# Nanobody design against a polymerase beta nucleotidyltransferase domain-containing protein

The target is a bacterial polymerase beta nucleotidyltransferase domain-containing protein.

Target sequence: MRYRQTVLEREDEFMVKQYAMKALKKLRELLVRNFPEYVDRVILYGSQIDGKSKDYSDYDILVILKKPYDWKLKNEIYDKTWEIDFEYDILTDIRLISDYELETVKGKQSFISDALERGIVL

Starting nanobody, numbered sequentially along the chain: QVQLQESGGGLVQAGGSLRLSCAASGRISDFYNVGWFRQAPGKEREFVAAIRWSDDRTKYVDSVKGRFTISRDNSKNTVYLEMNSLKPEDTAVYYCGAKDPGGGTGISAENYDYWGQGTQVTVSS

Predicted complex (target, then binder):
Amino acid sequence: MRYRQTVLEREDEFMVKQYAMKALKKLRELLVRNFPEYVDRVILYGSQIDGKSKDYSDYDILVILKKPYDWKLKNEIYDKTWEIDFEYDILTDIRLISDYELETVKGKQSFISDALERGIVL
Amino acid sequence: QVQLQESGGGLVQAGGSLRLSCAASGRISDFYNVGWFRQAPGKEREFVAAIRWSDDRTKYVDSVKGRFTISRDNSKNTVYLEMNSLKPEDTAVYYCGAKDPGGGTGISAENYDYWGQGTQVTVSS
Repeated sequence: MRYRQTVLEREDEFMVKQYAMKALKKLRELLVRNFPEYVDRVILYGSQIDGKSKDYSDYDILVILKKPYDWKLKNEIYDKTWEIDFEYDILTDIRLISDYELETVKGKQSFISDALERGIVL
Repeated sequence: QVQLQESGGGLVQAGGSLRLSCAASGRISDFYNVGWFRQAPGKEREFVAAIRWSDDRTKYVDSVKGRFTISRDNSKNTVYLEMNSLKPEDTAVYYCGAKDPGGGTGISAENYDYWGQGTQVTVSS
């Protein structure tokens, strides 16, 4: 009984994660298509990887950009991510950092290190 | 400093309707989005709905889709939550939250920068 219950619970968790991964890979594709000169890597990190996620937790996404960006580009990228959130009914939290900024104190932030060391590149 | 004030809560029977208001003391149009959250006793504050200020795109938690509507009135610097077909499980303190443009796009409660004091909604069976 306990073994069968555990297997069913894992199948449910697996299906939820697979659906979310599908949505997140579509997010990466959308960003690369719309911002080809800017997007370098799109990385899933945080509690969703560690299995410590709570109900209504965001999927933490780091977008690494090839070039510096301004507020206008940031908002355009953010607007695209809501398209995926809406279409796939998921919650994402998108953060941006440029390659140039990775070499500064901004690149030393703990969530940057977490993403680069333990994240899933999408 | 921005302050948010919720109003419109109360006691209502199941199937009834309420309209919550969130009035801001500063320019609410300076935020990336504004959201409604709720917290029942012994539970974490959970997302209900959000509206992106630039274009009025909305997001809802599944349990309220088709029953709740988030909207805004720029002239009154106010965001609304119209709640229809209310159920006992909608009973909670409802909070309005606002999120600055920086710091990411998350709509979970921990990502919001400003909060009101909350308004109680009680739905009797």

All structures and binding outcomes described here are computed predictions, not measurements.

## Design 1

The binder takes G103→I in CDR3, and the modelled interface stays about the same. Neither version settles into a reliable pose, so there are no contacts to interpret. The starting nanobody remains the reference, meaning the best design so far and the one on which the next is built.

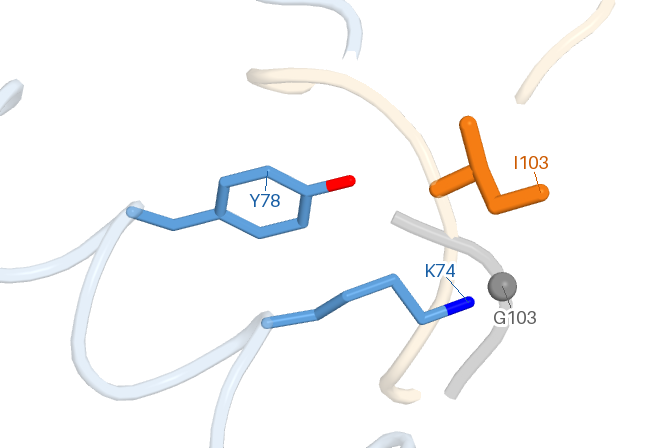
G103→I near target K74 and Y78, with the old binder laid onto the new pose, the old residue gray, the new one orange and the target's residues blue. In every panel, a dashed line is a polar contact in that particular model; the text goes by what most predictions agree on, which may be fewer bonds.

## Design 2

With R52→K in CDR2 and I107→V in CDR3, the modelled interface improves. A credible pose emerges, in which K52 forms a salt bridge with target D79 and lies against target W82, while V107 rests on target L91. Lysine offers both a positive tip and a nonpolar stem, and valine is a natural partner for leucine. Neither swap can be credited alone, and both enter the new reference.

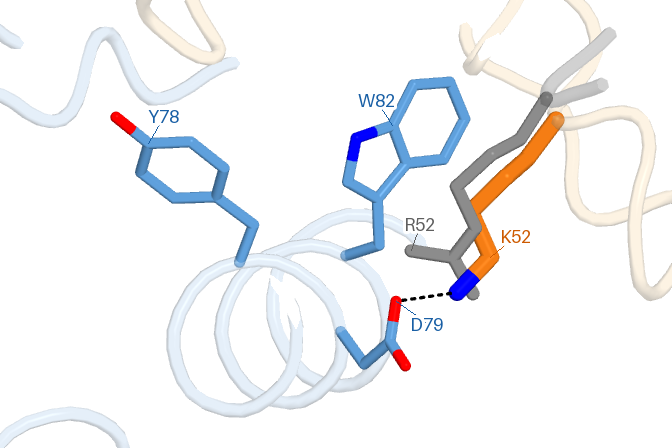
R52→K with target Y78, D79 and W82.

## Design 3

Combining D56→G in CDR2 with G104→S in CDR3 improves the modelled interface. Binder position 56 has no lasting contact before or after. G104 only grazes target Y78, whereas S104 hydrogen-bonds to target D93 and leans on R95.

Elsewhere, binder T105 gains a backbone-to-backbone hydrogen bond with target I94, and binder F31 meets target W71 and N75. Binder Y32 loses its hydrogen bond to target D79, and binder E110 its salt bridge to target R95. Serine may help seat CDR3 along the target's strand, though the glycine could contribute indirectly. Both swaps carry forward.

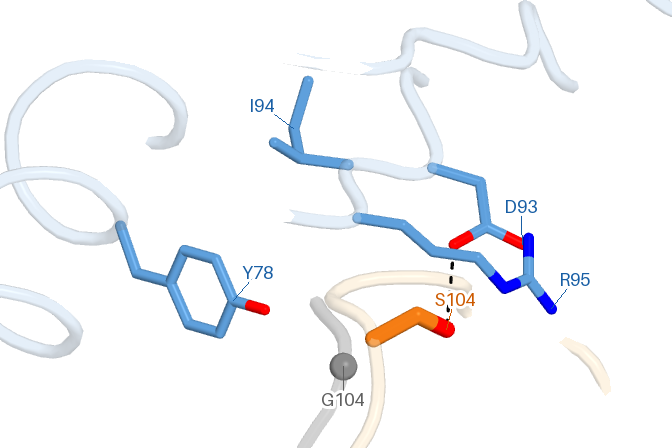
G104→S with target Y78, D93, I94 and R95.

## Design 4

The swap is N111→D in CDR3, and the modelled interface improves greatly. Asparagine only brushes target D93. Aspartate, similar in size but charged, forms a salt bridge with target R95, which apparently outweighs the like charge of D93 nearby.

Binder Y32 also settles against target N75 and Y78 and hydrogen-bonds to the latter's backbone. Binder F31 leaves target W71 and N75, and binder G103 gives up a backbone hydrogen bond to target Y78. This design becomes the reference.

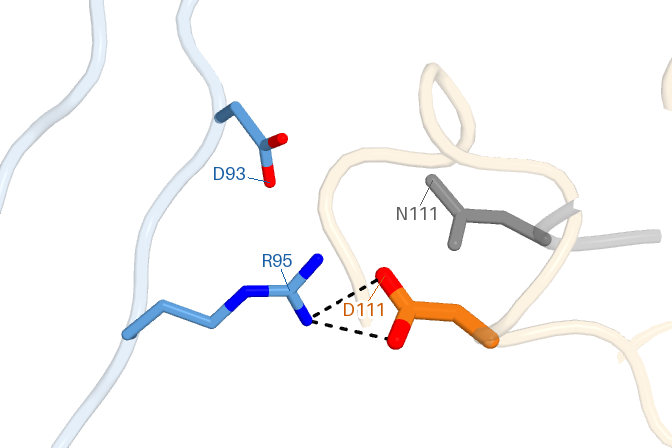
N111→D with target D93 and R95.

## Design 5

When Y32→N in CDR1 is paired with D111→Q in CDR3, the modelled interface deteriorates. Tyrosine covers target N75, Y78 and W82 and hydrogen-bonds to Y78 and D79, while the smaller asparagine scarcely reaches W82. Neutral Q111 loses the salt bridge to target R95, and CDR3 also sheds contacts with target W71, N75 and T92. Either swap could be responsible, and neither is kept.

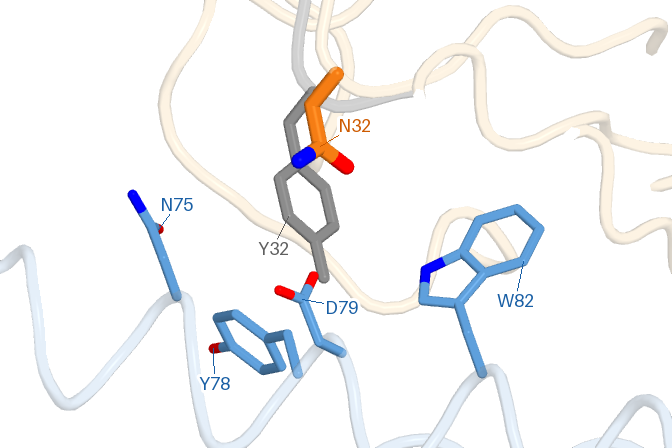
Y32→N with target N75, Y78, D79 and W82.

## Design 6

After G103→S in CDR3, the modelled interface deteriorates sharply. This residue's backbone hydrogen bond moves from target N75 to Y78, and binder Y32 loses its hold on target N75 and D79. New polar contacts with target K74, E83 and D93 do not compensate. Glycine may permit a loop shape that leaves Y32 well seated, and the reference retains it.

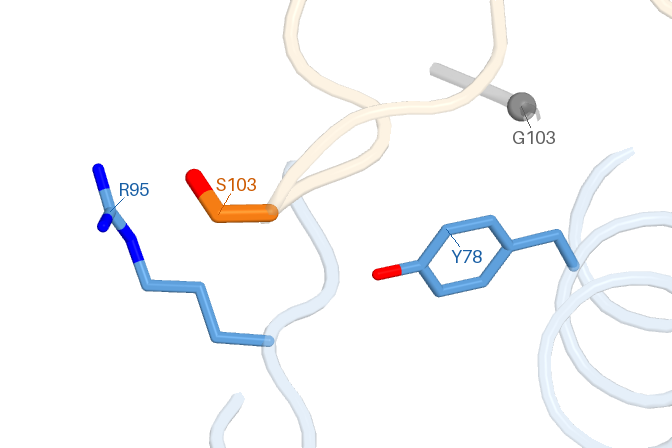
G103→S near target Y78 and R95, with the old binder laid onto the new pose.

## Design 7

This design carries R57→N in CDR2 and G106→F in CDR3, and its modelled interface deteriorates markedly. R57 stretches across target W82, E83 and F86, of which N57 keeps only F86. F106 presses against target Y78 and W82, where glycine hardly makes contact, and the backbone hydrogen bond of binder G103 shifts from target N75 to Y78. Reduced helix coverage or a crowded loop could explain the result. Both swaps are dropped.

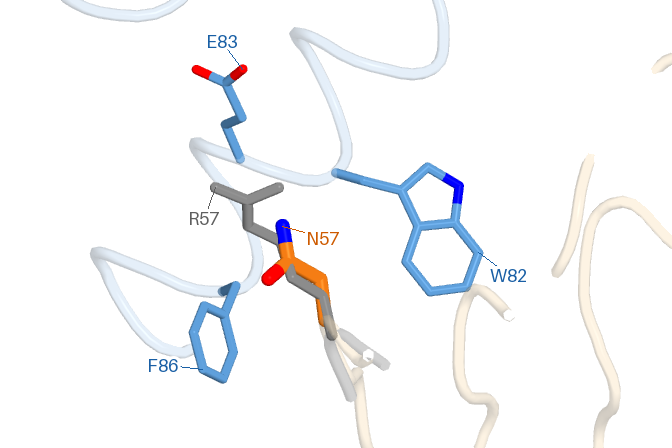
R57→N with target W82, E83 and F86.

## Design 8

The neighbouring CDR2 swaps T58→N and K59→T come together, and the modelled interface deteriorates severely. In the reference, T58 merely skims target F86, but K59 lies along target W82, D85 and L91 and forms a salt bridge with D85. The variant has no dependable pose. The old contacts point to the lysine as the likelier loss, although this pair cannot establish that. The reference stands.

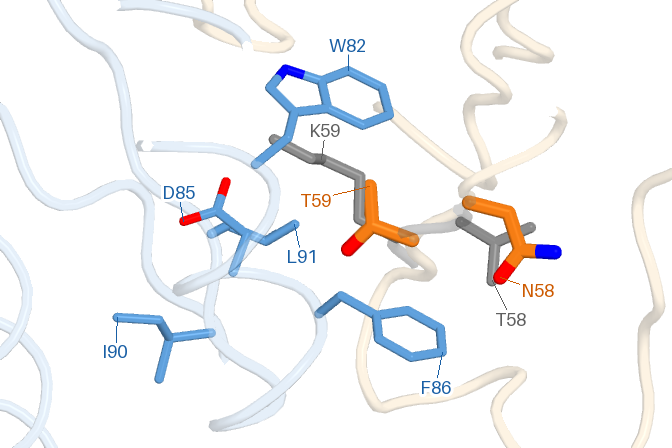
T58→N and K59→T with target W82, D85, F86, I90 and L91.

## Design 9

T58→M in CDR2 leaves the modelled interface essentially unchanged. The longer, nonpolar methionine rests against target F86, which threonine only just reaches. The contacts do not explain why this added packing brings no benefit. The reference keeps T58.

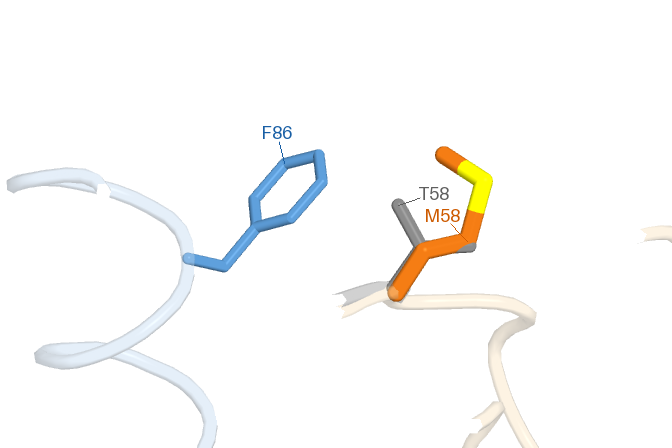
T58→M with target F86.

## Design 10

With K52→W in CDR2, the modelled interface deteriorates greatly. Tryptophan still meets target W82 but cannot replace the salt bridge to D79. The pose shifts: binder V61 reaches target Y56 and the CDR3 backbone bonds to target K74 and Y78, while binder Y32 loses contacts with target N75, Y78 and D79. Lost charge and added bulk probably both matter, and K52 stays.

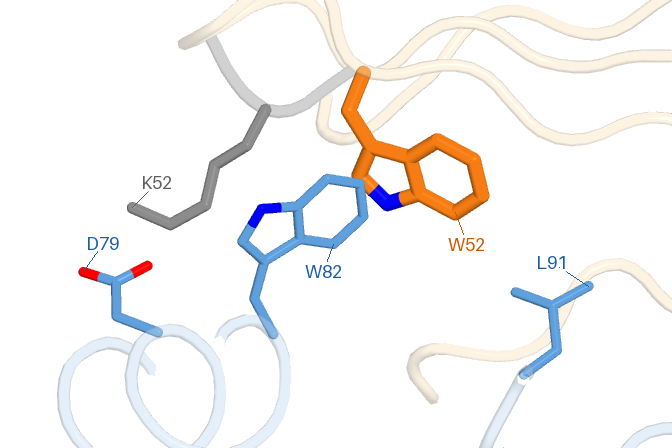
K52→W with target D79, W82 and L91.

## Design 11

CDR1 takes N33→K, and the modelled interface deteriorates steeply. Both side chains sit against target W82, so the direct contact does not explain the difference. The losses lie nearby, where binder Y32 parts from target Y78 and binder P101 from target W71. The longer, charged lysine may disturb the surrounding loops. It is not carried forward.

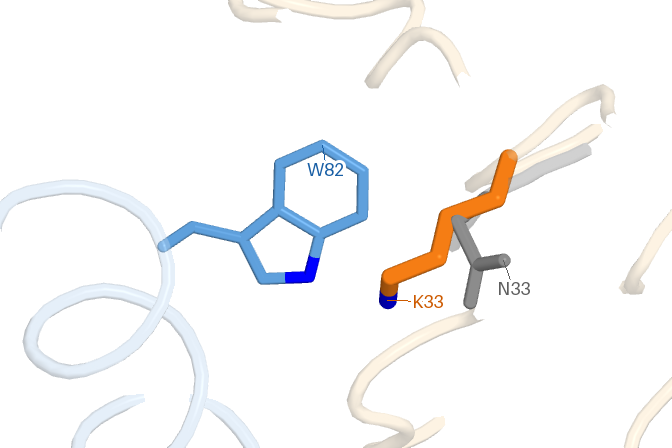
N33→K with target W82.

## Design 12

Following D111→S in CDR3, the modelled interface deteriorates sharply. Serine loses the salt bridge to target R95 and finds no stable partner. Binder S104 picks up target D93 and R95, but binder Y32 loses its contact with target N75 and its hydrogen bonds to D79. This single swap supports the idea that the aspartate helps position the whole binder, and D111 remains in the reference.

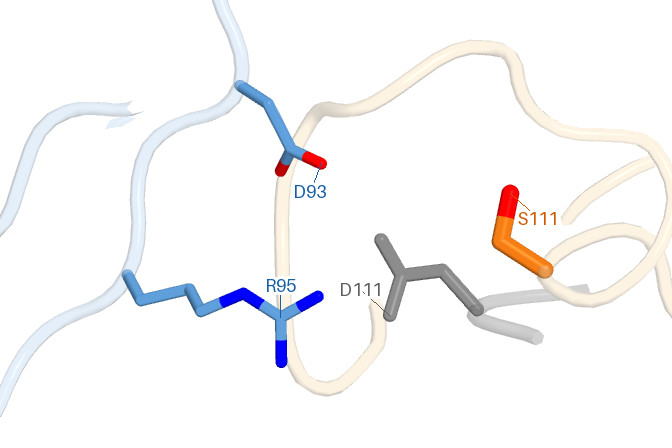
D111→S with target D93 and R95.

## Design 13

R57→S in CDR2 accompanies D111→E in CDR3, and the modelled interface deteriorates. Serine reduces arginine's spread over target W82, E83 and F86 to a glancing contact with W82. Glutamate stays near the like charge of target D93 but lacks the salt bridge to R95, and binder S108 also loses its hydrogen bond to that arginine. Side-chain length may therefore matter alongside charge at binder position 111, though the swaps' effects cannot be separated. Neither is adopted.

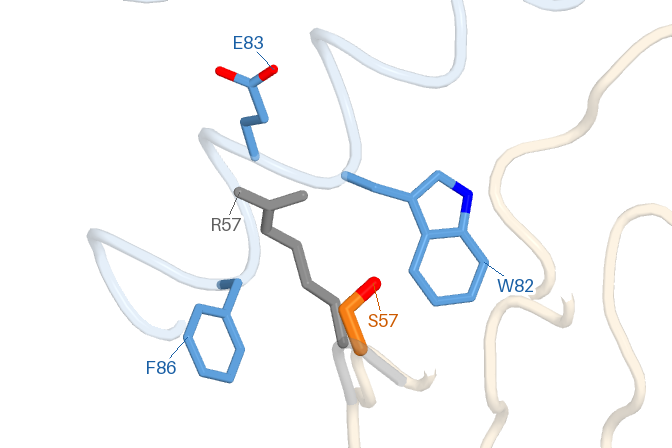
R57→S with target W82, E83 and F86.

## Design 14

With T58→D in CDR2 and D111→R in CDR3, the modelled interface deteriorates markedly. D58 only grazes target W82 and F86. R111 reverses the charge pairing, forming a salt bridge with target D93 while sitting close to the positive R95, and binder Y32 again loses contacts with target N75 and D79. A bridge to D93 seems a poor substitute for one to R95, but the new acid at position 58 may share the blame. The reference is unchanged.

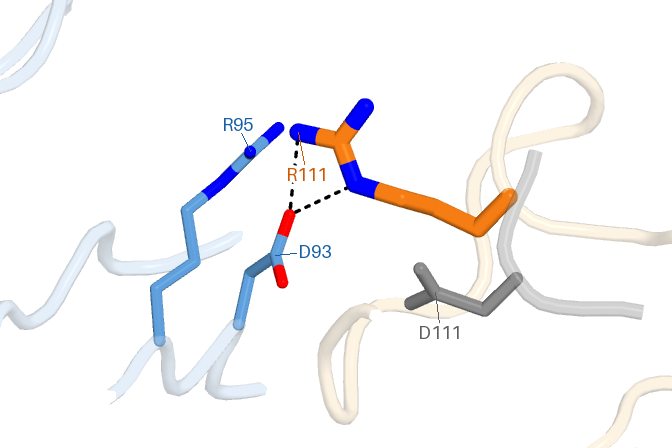
D111→R with target D93 and R95.

## Design 15

Here K59→T in CDR2 is made alone, and the modelled interface deteriorates severely. No reliable pose remains, so this swap is enough to reproduce the collapse in design 8. A short, neutral threonine presumably supplies neither the charge for target D85 nor the long stem that lies against target W82 and L91. K59 is retained.

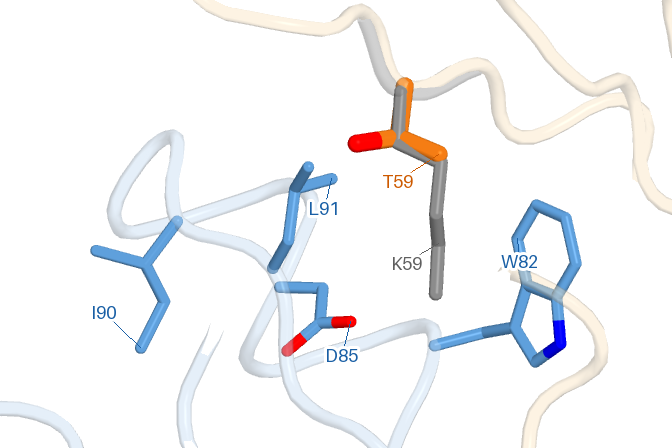
K59→T near target W82, D85, I90 and L91, with the variant laid onto the earlier design's pose.

## Design 16

After I51→L in CDR2, the modelled interface holds about level. Both isomers make only marginal contact with target W82, consistent with a conservative swap at a position that contributes little directly. The reference keeps I51.

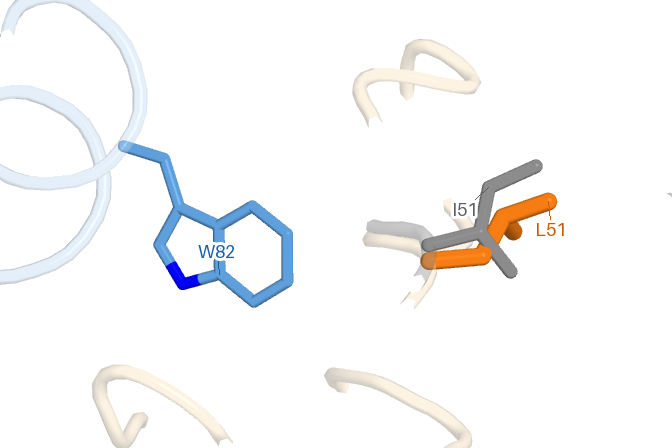
I51→L with target W82.

## The best design and what the target favors

Design 4 is the best overall, carrying R52→K, D56→G, G104→S, I107→V and N111→D. Its modelled interface is greatly improved over the start, and its pose is predicted with confidence.

Final sequence: QVQLQESGGGLVQAGGSLRLSCAASGRISDFYNVGWFRQAPGKEREFVAAIKWSDGRTKYVDSVKGRFTISRDNSKNTVYLEMNSLKPEDTAVYYCGAKDPGGSTGVSAEDYDYWGQGTQVTVSS

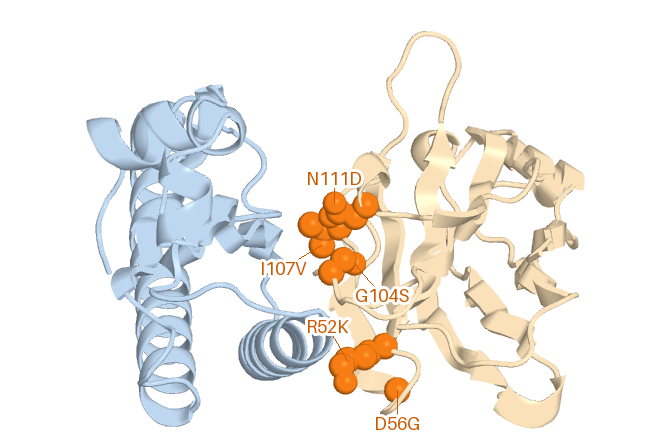
The whole final complex, with the target pale blue, the binder pale orange and the side chains that differ from the start as orange spheres.

The predictions favor a binder that covers the target's helix around W82 and pairs with the acids on either side. Lysines suit binder positions 52 and 59, where their stems lie against target W82 and their charges meet D79 and D85 respectively. An aromatic hydrogen-bonding residue at binder position 32 and a long arginine at 57 extend this coverage, although swaps at these positions come only in pairs.

Along the target's strand, the favored arrangement has a short acid at binder position 111 facing target R95, supported by binder S108 and E110. Binder T105 lies along target T92 to I94, and the nonpolar binder residues V107 and F47 cover target L91.

The predictions argue against replacing K52 with a bulky aromatic, K59 with a short neutral residue, or D111 with an uncharged one. They also prefer asparagine to lysine at binder position 33 and glycine to serine at 103, while leucine at 51 and methionine at 58 are tolerated without gain. New contacts are not expected to help if they cost the existing salt bridges at binder positions 52, 59 and 111 or pull binder Y32 away from the helix.